# Designing a nanobody against a RelE/ParE family toxin

The target is a type II toxin-antitoxin system RelE/ParE family toxin.

Target sequence: MQKYIIKVTPNVTIALKEIYQSILKVSQSHQTAQNYIKDLEQTMQALNYFPERYRKTPSGKYRRVNFKKYAIFYFIENDTVHIIDVILASSSTVFKY

Starting nanobody binder, numbered sequentially along the chain: EVQLVESGGGLVQPGGSLRLSCAASGRTSGTYAMGWYRQAPGKGRELVAGIFVISGTTGYADSVKGRFTISRDNAKNTLYLQMNSLRPEDTAVYYCAFGGWLTSNPTTGGVDYWGQGTLVTVSS

No experiments stand behind these structures or binding outcomes; all are computed predictions.

## The helical face and its borders

Problem: With Ile54Pro in CDR2, is the binder predicted to become less sticky toward the target?

Solution: Yes, far less sticky. The binder's Ile54 nestles against Leu16, Lys17, Tyr20 and Ile37 on the target's helices, whereas the proline candidate finds no reliable binding position. Proline probably fills this largely hydrophobic patch poorly and may distort the loop. The starting design remains the parent sequence.

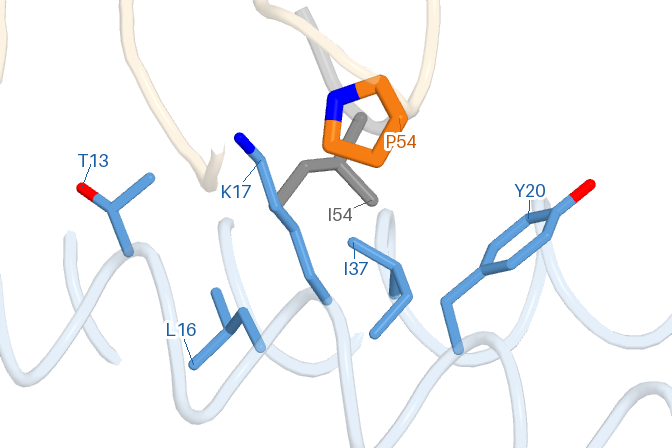
Ile54Pro overlaid on the parent's pose, with the old side chain gray, the new one orange, and target Thr13, Leu16, Lys17, Tyr20 and Ile37 blue. Dashes in these pictures mark polar contacts in a single prediction; only those that persist from model to model count as bonds in the text.

Problem: What does Ser29Phe/Leu102Thr do to the predicted strength of the complex?

Solution: It strengthens it. In CDR1, Phe29 keeps the backbone hydrogen bond that serine makes to target Lys17. In CDR3, Leu102 has no lasting contact, while Thr102 rests against target Ile6 and Gln45. Binder Tyr32 trades target Thr13 for Met44, and binder Trp101 leaves target Ile6 and Val8. Binder Gly100 gains a backbone-to-backbone hydrogen bond with Val8, on a target strand. CDR3 may be better seated, though neither mutation can take sole credit. This candidate becomes the parent sequence.

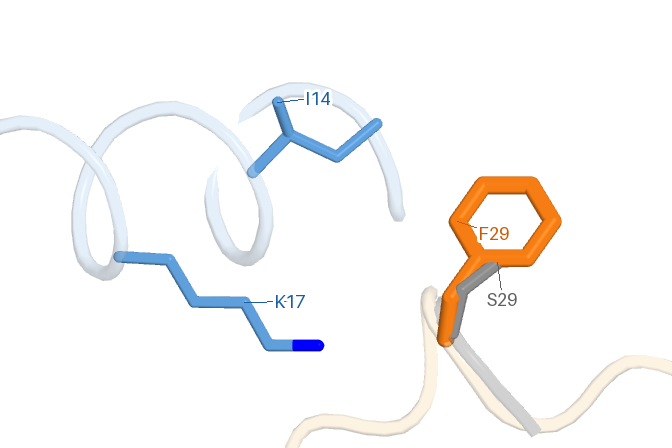
Ser29Phe beside target Ile14 and Lys17.

Problem: Is Ile54Lys expected to be a help, a hindrance, or neither for binding?

Solution: A major hindrance. Isoleucine's fit against target Thr13, Leu16, Lys17, Tyr20 and Ile37 gives way to an uncertain pose. Burying a charge in this patch, next to the target's own Lys17, is probably costly. The parent sequence stays.

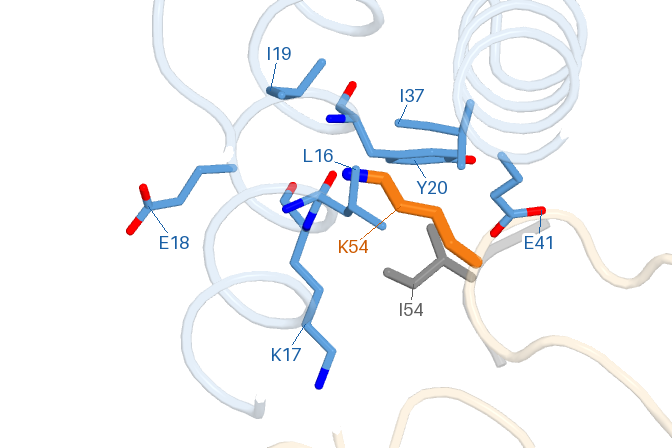
Ile54Lys overlaid on the parent's pose, among target Leu16, Lys17, Tyr20 and Ile37.

Problem: Is Gly30Asp/Gly100Arg neutral as far as predicted binding goes?

Solution: No, it's detrimental. Binder Asp30 touches target Pro10 but lacks glycine's backbone hydrogen bond to target Thr13. Binder Arg100 keeps the bond with target Val8 while bringing a positive charge near target Lys7, and binder Tyr32 loses target Met44. Either the missing bond or the repulsion could be responsible. Both glycines stay.

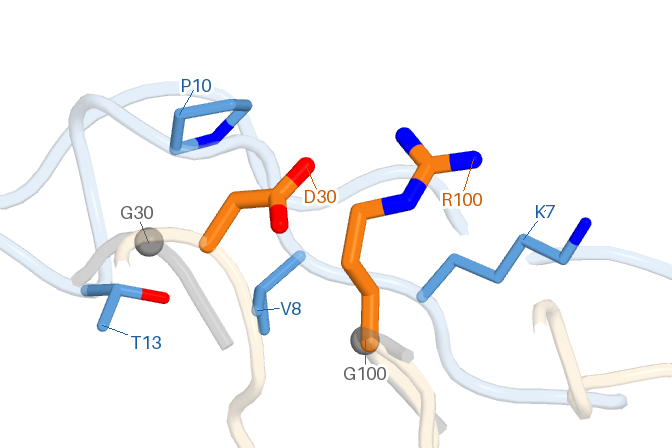
Gly30Asp/Gly100Arg with target Lys7, Val8, Pro10 and Thr13.

Problem: With Thr57Asp/Thr103Val, does the modelled binder become less sticky?

Solution: Yes, much less. Thr57 in CDR2 only grazes target Lys38 and Glu41, whereas aspartate forms a salt bridge with that lysine. In CDR3, Val103 loses threonine's faint touch on target Gln45. These contacts don't explain so large a drop, and the candidate is set aside.

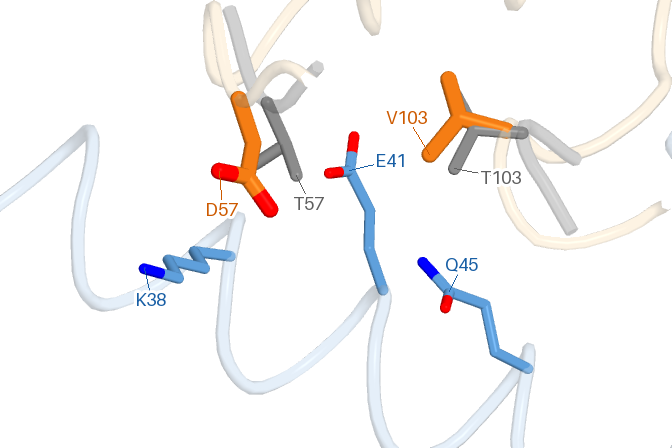
Thr57Asp/Thr103Val with target Lys38, Glu41 and Gln45.

## The target strand and neighbouring helices

Problem: What does Tyr32Ser/Gly100Ser do to the computed strength of the complex?

Solution: It weakens it. Tyr32 in CDR1 spans target Val8, Leu16, Glu41 and Met44, while serine merely brushes target Val8 and Thr13. Binder Ser100 meets target Lys7 but loses the backbone bond to the strand. Binder Thr102 also parts from target Ile6 and Gln45, and binder Asn105 from target Ile5. Both loops seem to loosen, and neither mutation is kept.

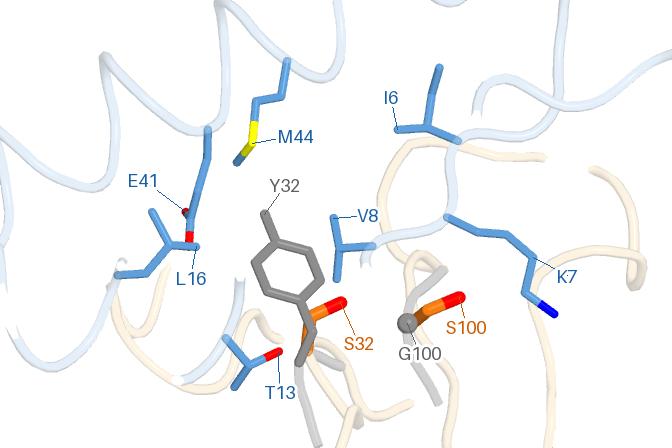
Tyr32Ser/Gly100Ser with target Lys7, Val8, Leu16, Glu41 and Met44.

Problem: What is the predicted verdict on Ser55Thr/Gly100Arg: help, hindrance, or neither?

Solution: A large hindrance. Ser55 in CDR2 touches target Ile37 and hydrogen-bonds to target Glu41, with a backbone bond to target Gln34. Threonine lies against target Gln34 and Ile37 but makes neither bond. Binder Arg100 stays bonded to target Val8 and leans on it, while binder Gly109 gains a backbone bond to target Lys7. The lost CDR2 bonds may matter, but arginine could share the blame. The parent sequence is unchanged.

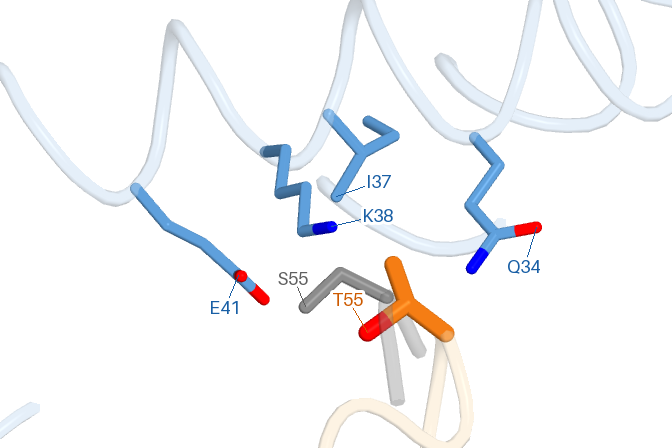
Ser55Thr with target Gln34, Ile37, Lys38 and Glu41.

Problem: Is Phe52His/Gly100Leu a neutral change for modelled binding?

Solution: No, it's highly detrimental. In the parent sequence, Phe52 of CDR2 lies against target Glu41 and Gln45, and binder Gly100 bonds with target Val8. The candidate cannot be placed with confidence and is dropped. Leucine may crowd the strand, but its effect cannot be separated from histidine's.

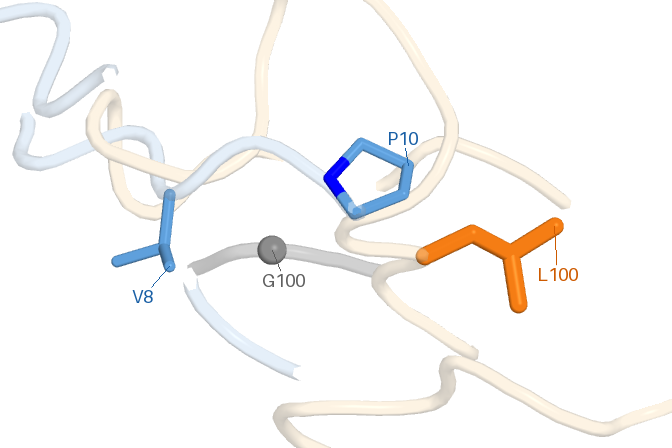
Gly100Leu overlaid on the parent's pose, near target Val8 and Pro10.

Problem: With Gly100Lys alone, is the binder expected to become less sticky?

Solution: Yes, far less. Lysine presses against target Val8 and Pro10, but the backbone bond disappears. Binder Thr102 loses target Ile6 and Gln45, binder Tyr32 shifts from target Met44 to Thr13, and binder Trp101 picks up target Val8 and Glu41. This single mutation suggests that a side chain here disturbs how CDR3 lies along the strand. Glycine stays.

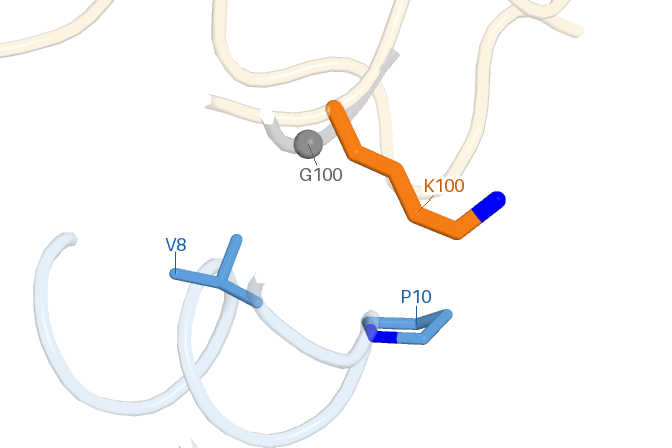
Gly100Lys beside target Val8 and Pro10.

Problem: What does Gly99Leu/Asp112Glu, in CDR3, do to the predicted strength of the complex?

Solution: It weakens it greatly. Binder Gly99 has no consistent target contact, while binder Asp112 forms a salt bridge with target Lys7. The candidate has no dependable pose despite keeping the charge. Leucine might reshape the loop, or the longer glutamate might misplace the bridge. Neither is carried forward.

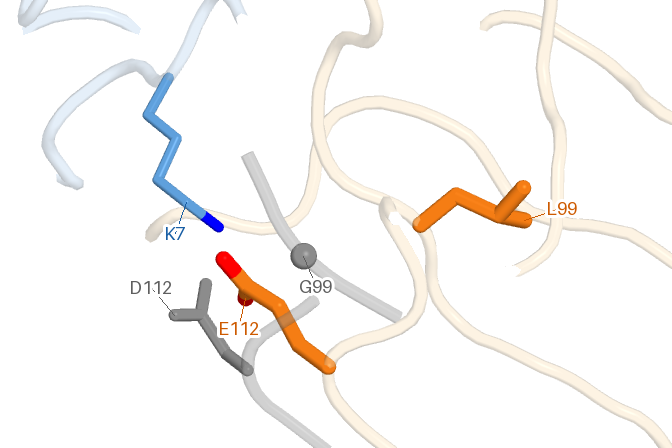
Gly99Leu/Asp112Glu with target Lys7.

Problem: Does the prediction make Tyr32Ala a help, a hindrance, or neither?

Solution: A severe hindrance. Alanine only skims target Val8 and Thr13, giving up the ring's packing against target Val8, Leu16, Glu41 and Met44. Binder Gly100 also loses its bond to the strand, and binder Thr102 loses target Ile6. Tyrosine appears both to fill the space between strand and helices and to help position CDR3, and it is retained.

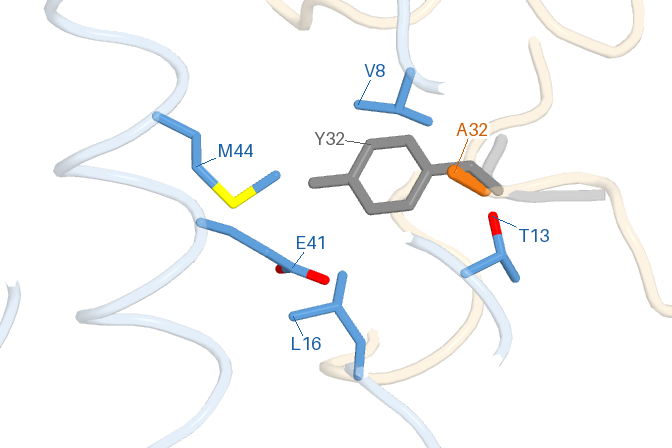
Tyr32Ala with target Val8, Thr13, Leu16, Glu41 and Met44.

## CDR2 and CDR3 around the target's Glu41 helix

Problem: Is Ser55Asp neutral as far as computed binding goes?

Solution: No, it's strongly detrimental. Serine's contact with target Ile37 and bonds to target Gln34 and Glu41 give way to an unresolved pose. Aspartate replaces a hydrogen-bond donor with a negative charge, which that glutamate probably repels. The parent sequence keeps serine.

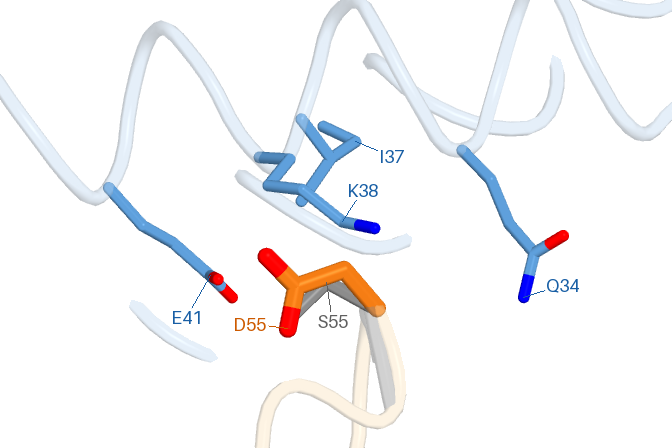
Ser55Asp overlaid on the parent's pose, with target Gln34, Ile37, Lys38 and Glu41.

Problem: With Trp101Phe in CDR3, is the binder predicted to become less sticky?

Solution: No, it becomes stickier. Both rings make only glancing contact with target Ile6, so the contacts don't explain the gain. The smaller ring may simply sit more easily in the loop. This candidate becomes the parent sequence.

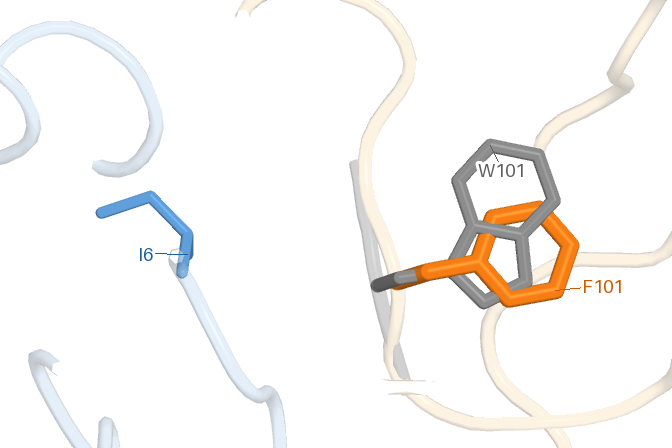
Trp101Phe near target Ile6.

Problem: What does Phe52Lys/Thr57Glu do to the modelled strength of the complex?

Solution: It strengthens it. Binder Lys52 still lies against target Glu41 and now hydrogen-bonds to target Gln45, which phenylalanine only touches. Binder Glu57 settles against target Lys38, which threonine only grazes, although it brings a like charge near target Glu41. Binder Ser55 loses target Ile37, and binder Thr102 loses target Gln45. Long, oppositely charged side chains plausibly complement this helix's mixed charges, but the credit belongs to the pair. Both enter the parent sequence.

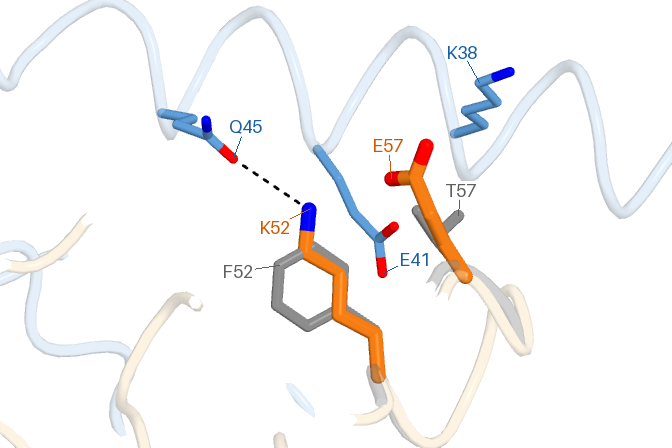
Phe52Lys/Thr57Glu with target Lys38, Glu41 and Gln45.

## CDR1 and the adjoining helical patch

Problem: Is Phe29Tyr/Ile54Asp expected to help binding, hinder it, or neither?

Solution: It hinders it badly. In the parent sequence, Phe29 touches target Ile14 and has its backbone bond to target Lys17, while binder Ile54 covers target Leu16, Lys17, Tyr20 and Ile37. No convincing pose emerges for the candidate. Aspartate on that greasy patch is the likelier cause, given the proline and lysine results, though tyrosine is not tested alone. Both are discarded.

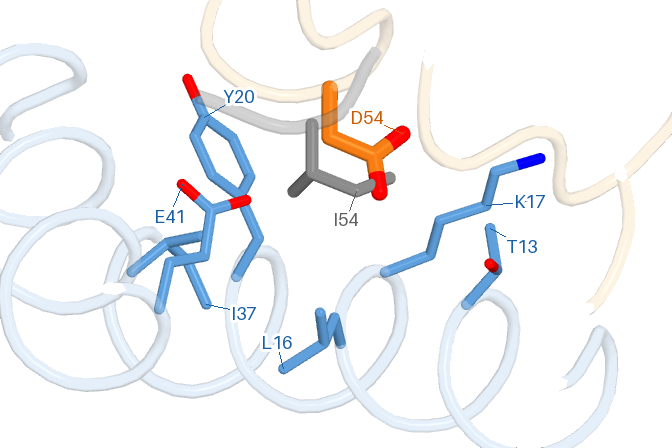
Ile54Asp overlaid on the parent's pose, among target Leu16, Lys17, Tyr20 and Ile37.

Problem: Is Gly30Ser/Tyr32His a neutral change for predicted binding?

Solution: No, it's very detrimental. Binder Ser30 keeps the backbone bond to target Thr13 and adds contact with target Pro10. Binder His32 touches target Val8 and Glu41, but loses the hydrogen bond to the latter and falls short of target Leu16 and Met44. Target Gln45 gains packing and a hydrogen bond from binder Thr102 while losing its bond to binder Lys52. The smaller ring may underfill the site, though serine could contribute. The parent sequence stands.

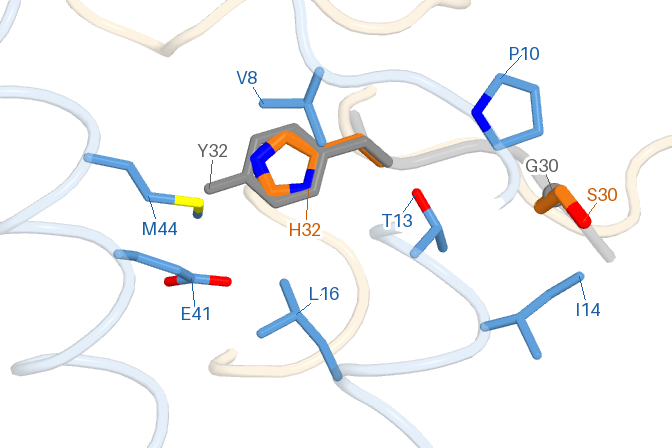
Gly30Ser/Tyr32His with target Val8, Pro10, Thr13, Leu16, Glu41 and Met44.

Problem: With Gly30Glu/Tyr32Phe, does the modelled binder become less sticky?

Solution: Yes, much less. Binder Glu30 keeps the bond to target Thr13 and reaches target Pro10 and Ile14, and binder Thr102 regains target Gln45. Binder Phe32 preserves tyrosine's packing but has no hydroxyl to bond with target Glu41. That missing bond, the loss of glycine's flexibility, or both could account for the drop. The candidate is not kept.

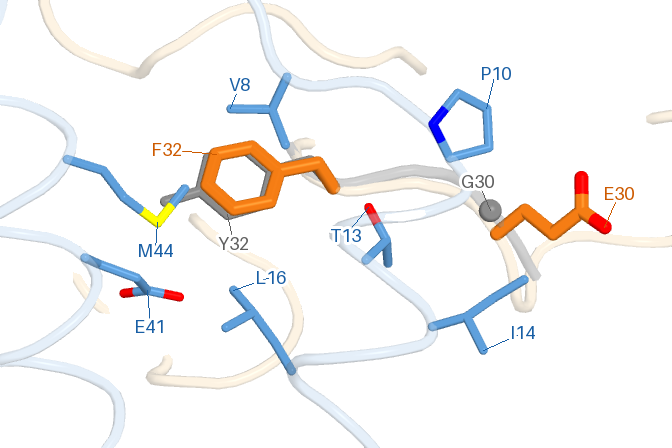
Gly30Glu/Tyr32Phe with target Val8, Pro10, Ile14, Leu16, Glu41 and Met44.

## The whole interface

The best design overall carries Ser29Phe/Phe52Lys/Thr57Glu/Trp101Phe/Leu102Thr. It is predicted to bind far better than the starting nanobody, and its interface is modelled with confidence.

Final sequence: EVQLVESGGGLVQPGGSLRLSCAASGRTFGTYAMGWYRQAPGKGRELVAGIKVISGETGYADSVKGRFTISRDNAKNTLYLQMNSLRPEDTAVYYCAFGGFTTSNPTTGGVDYWGQGTLVTVSS

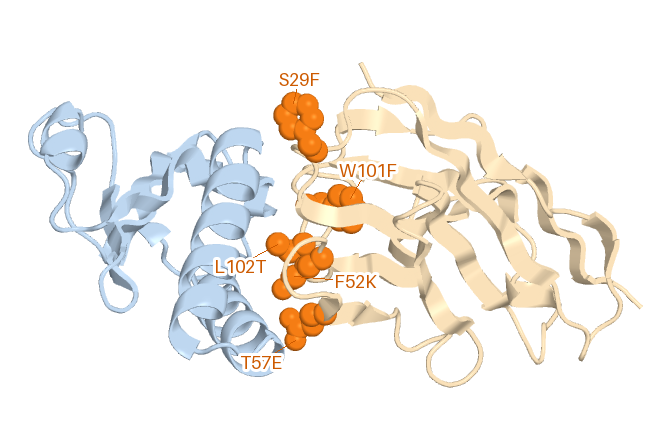
The final complex, with the target pale blue, the binder pale orange, and side chains that differ from the start as orange spheres.

On the target's helices, the predictions favor two binder anchors. Tyr32 supplies a large ring against target Val8, Leu16 and Met44, plus a hydroxyl for target Glu41. Ile54 supplies a branched hydrophobic side chain for target Leu16, Lys17, Tyr20 and Ile37. Beside them, the favored binder has a small hydrogen-bond donor, Ser55, facing target Glu41, and the Lys52 and Glu57 pair along target Lys38, Glu41 and Gln45.

Along the target's strand, the predictions favor a close backbone approach. Binder Gly100 bonds with target Val8, and binder Asp112 forms a salt bridge with target Lys7. The binder's Thr102, Asn105 and Pro106 cover target Ile5 and Ile6, and phenylalanine is preferred to tryptophan at binder position 101.

The predictions argue against proline or charge at binder position 54, a small residue at 32, an acid at 55 and bulk at 100. They also lean toward keeping binder Gly30, although its replacements are tested only alongside other mutations. Added contacts, even a salt bridge, are no guarantee of better predicted binding.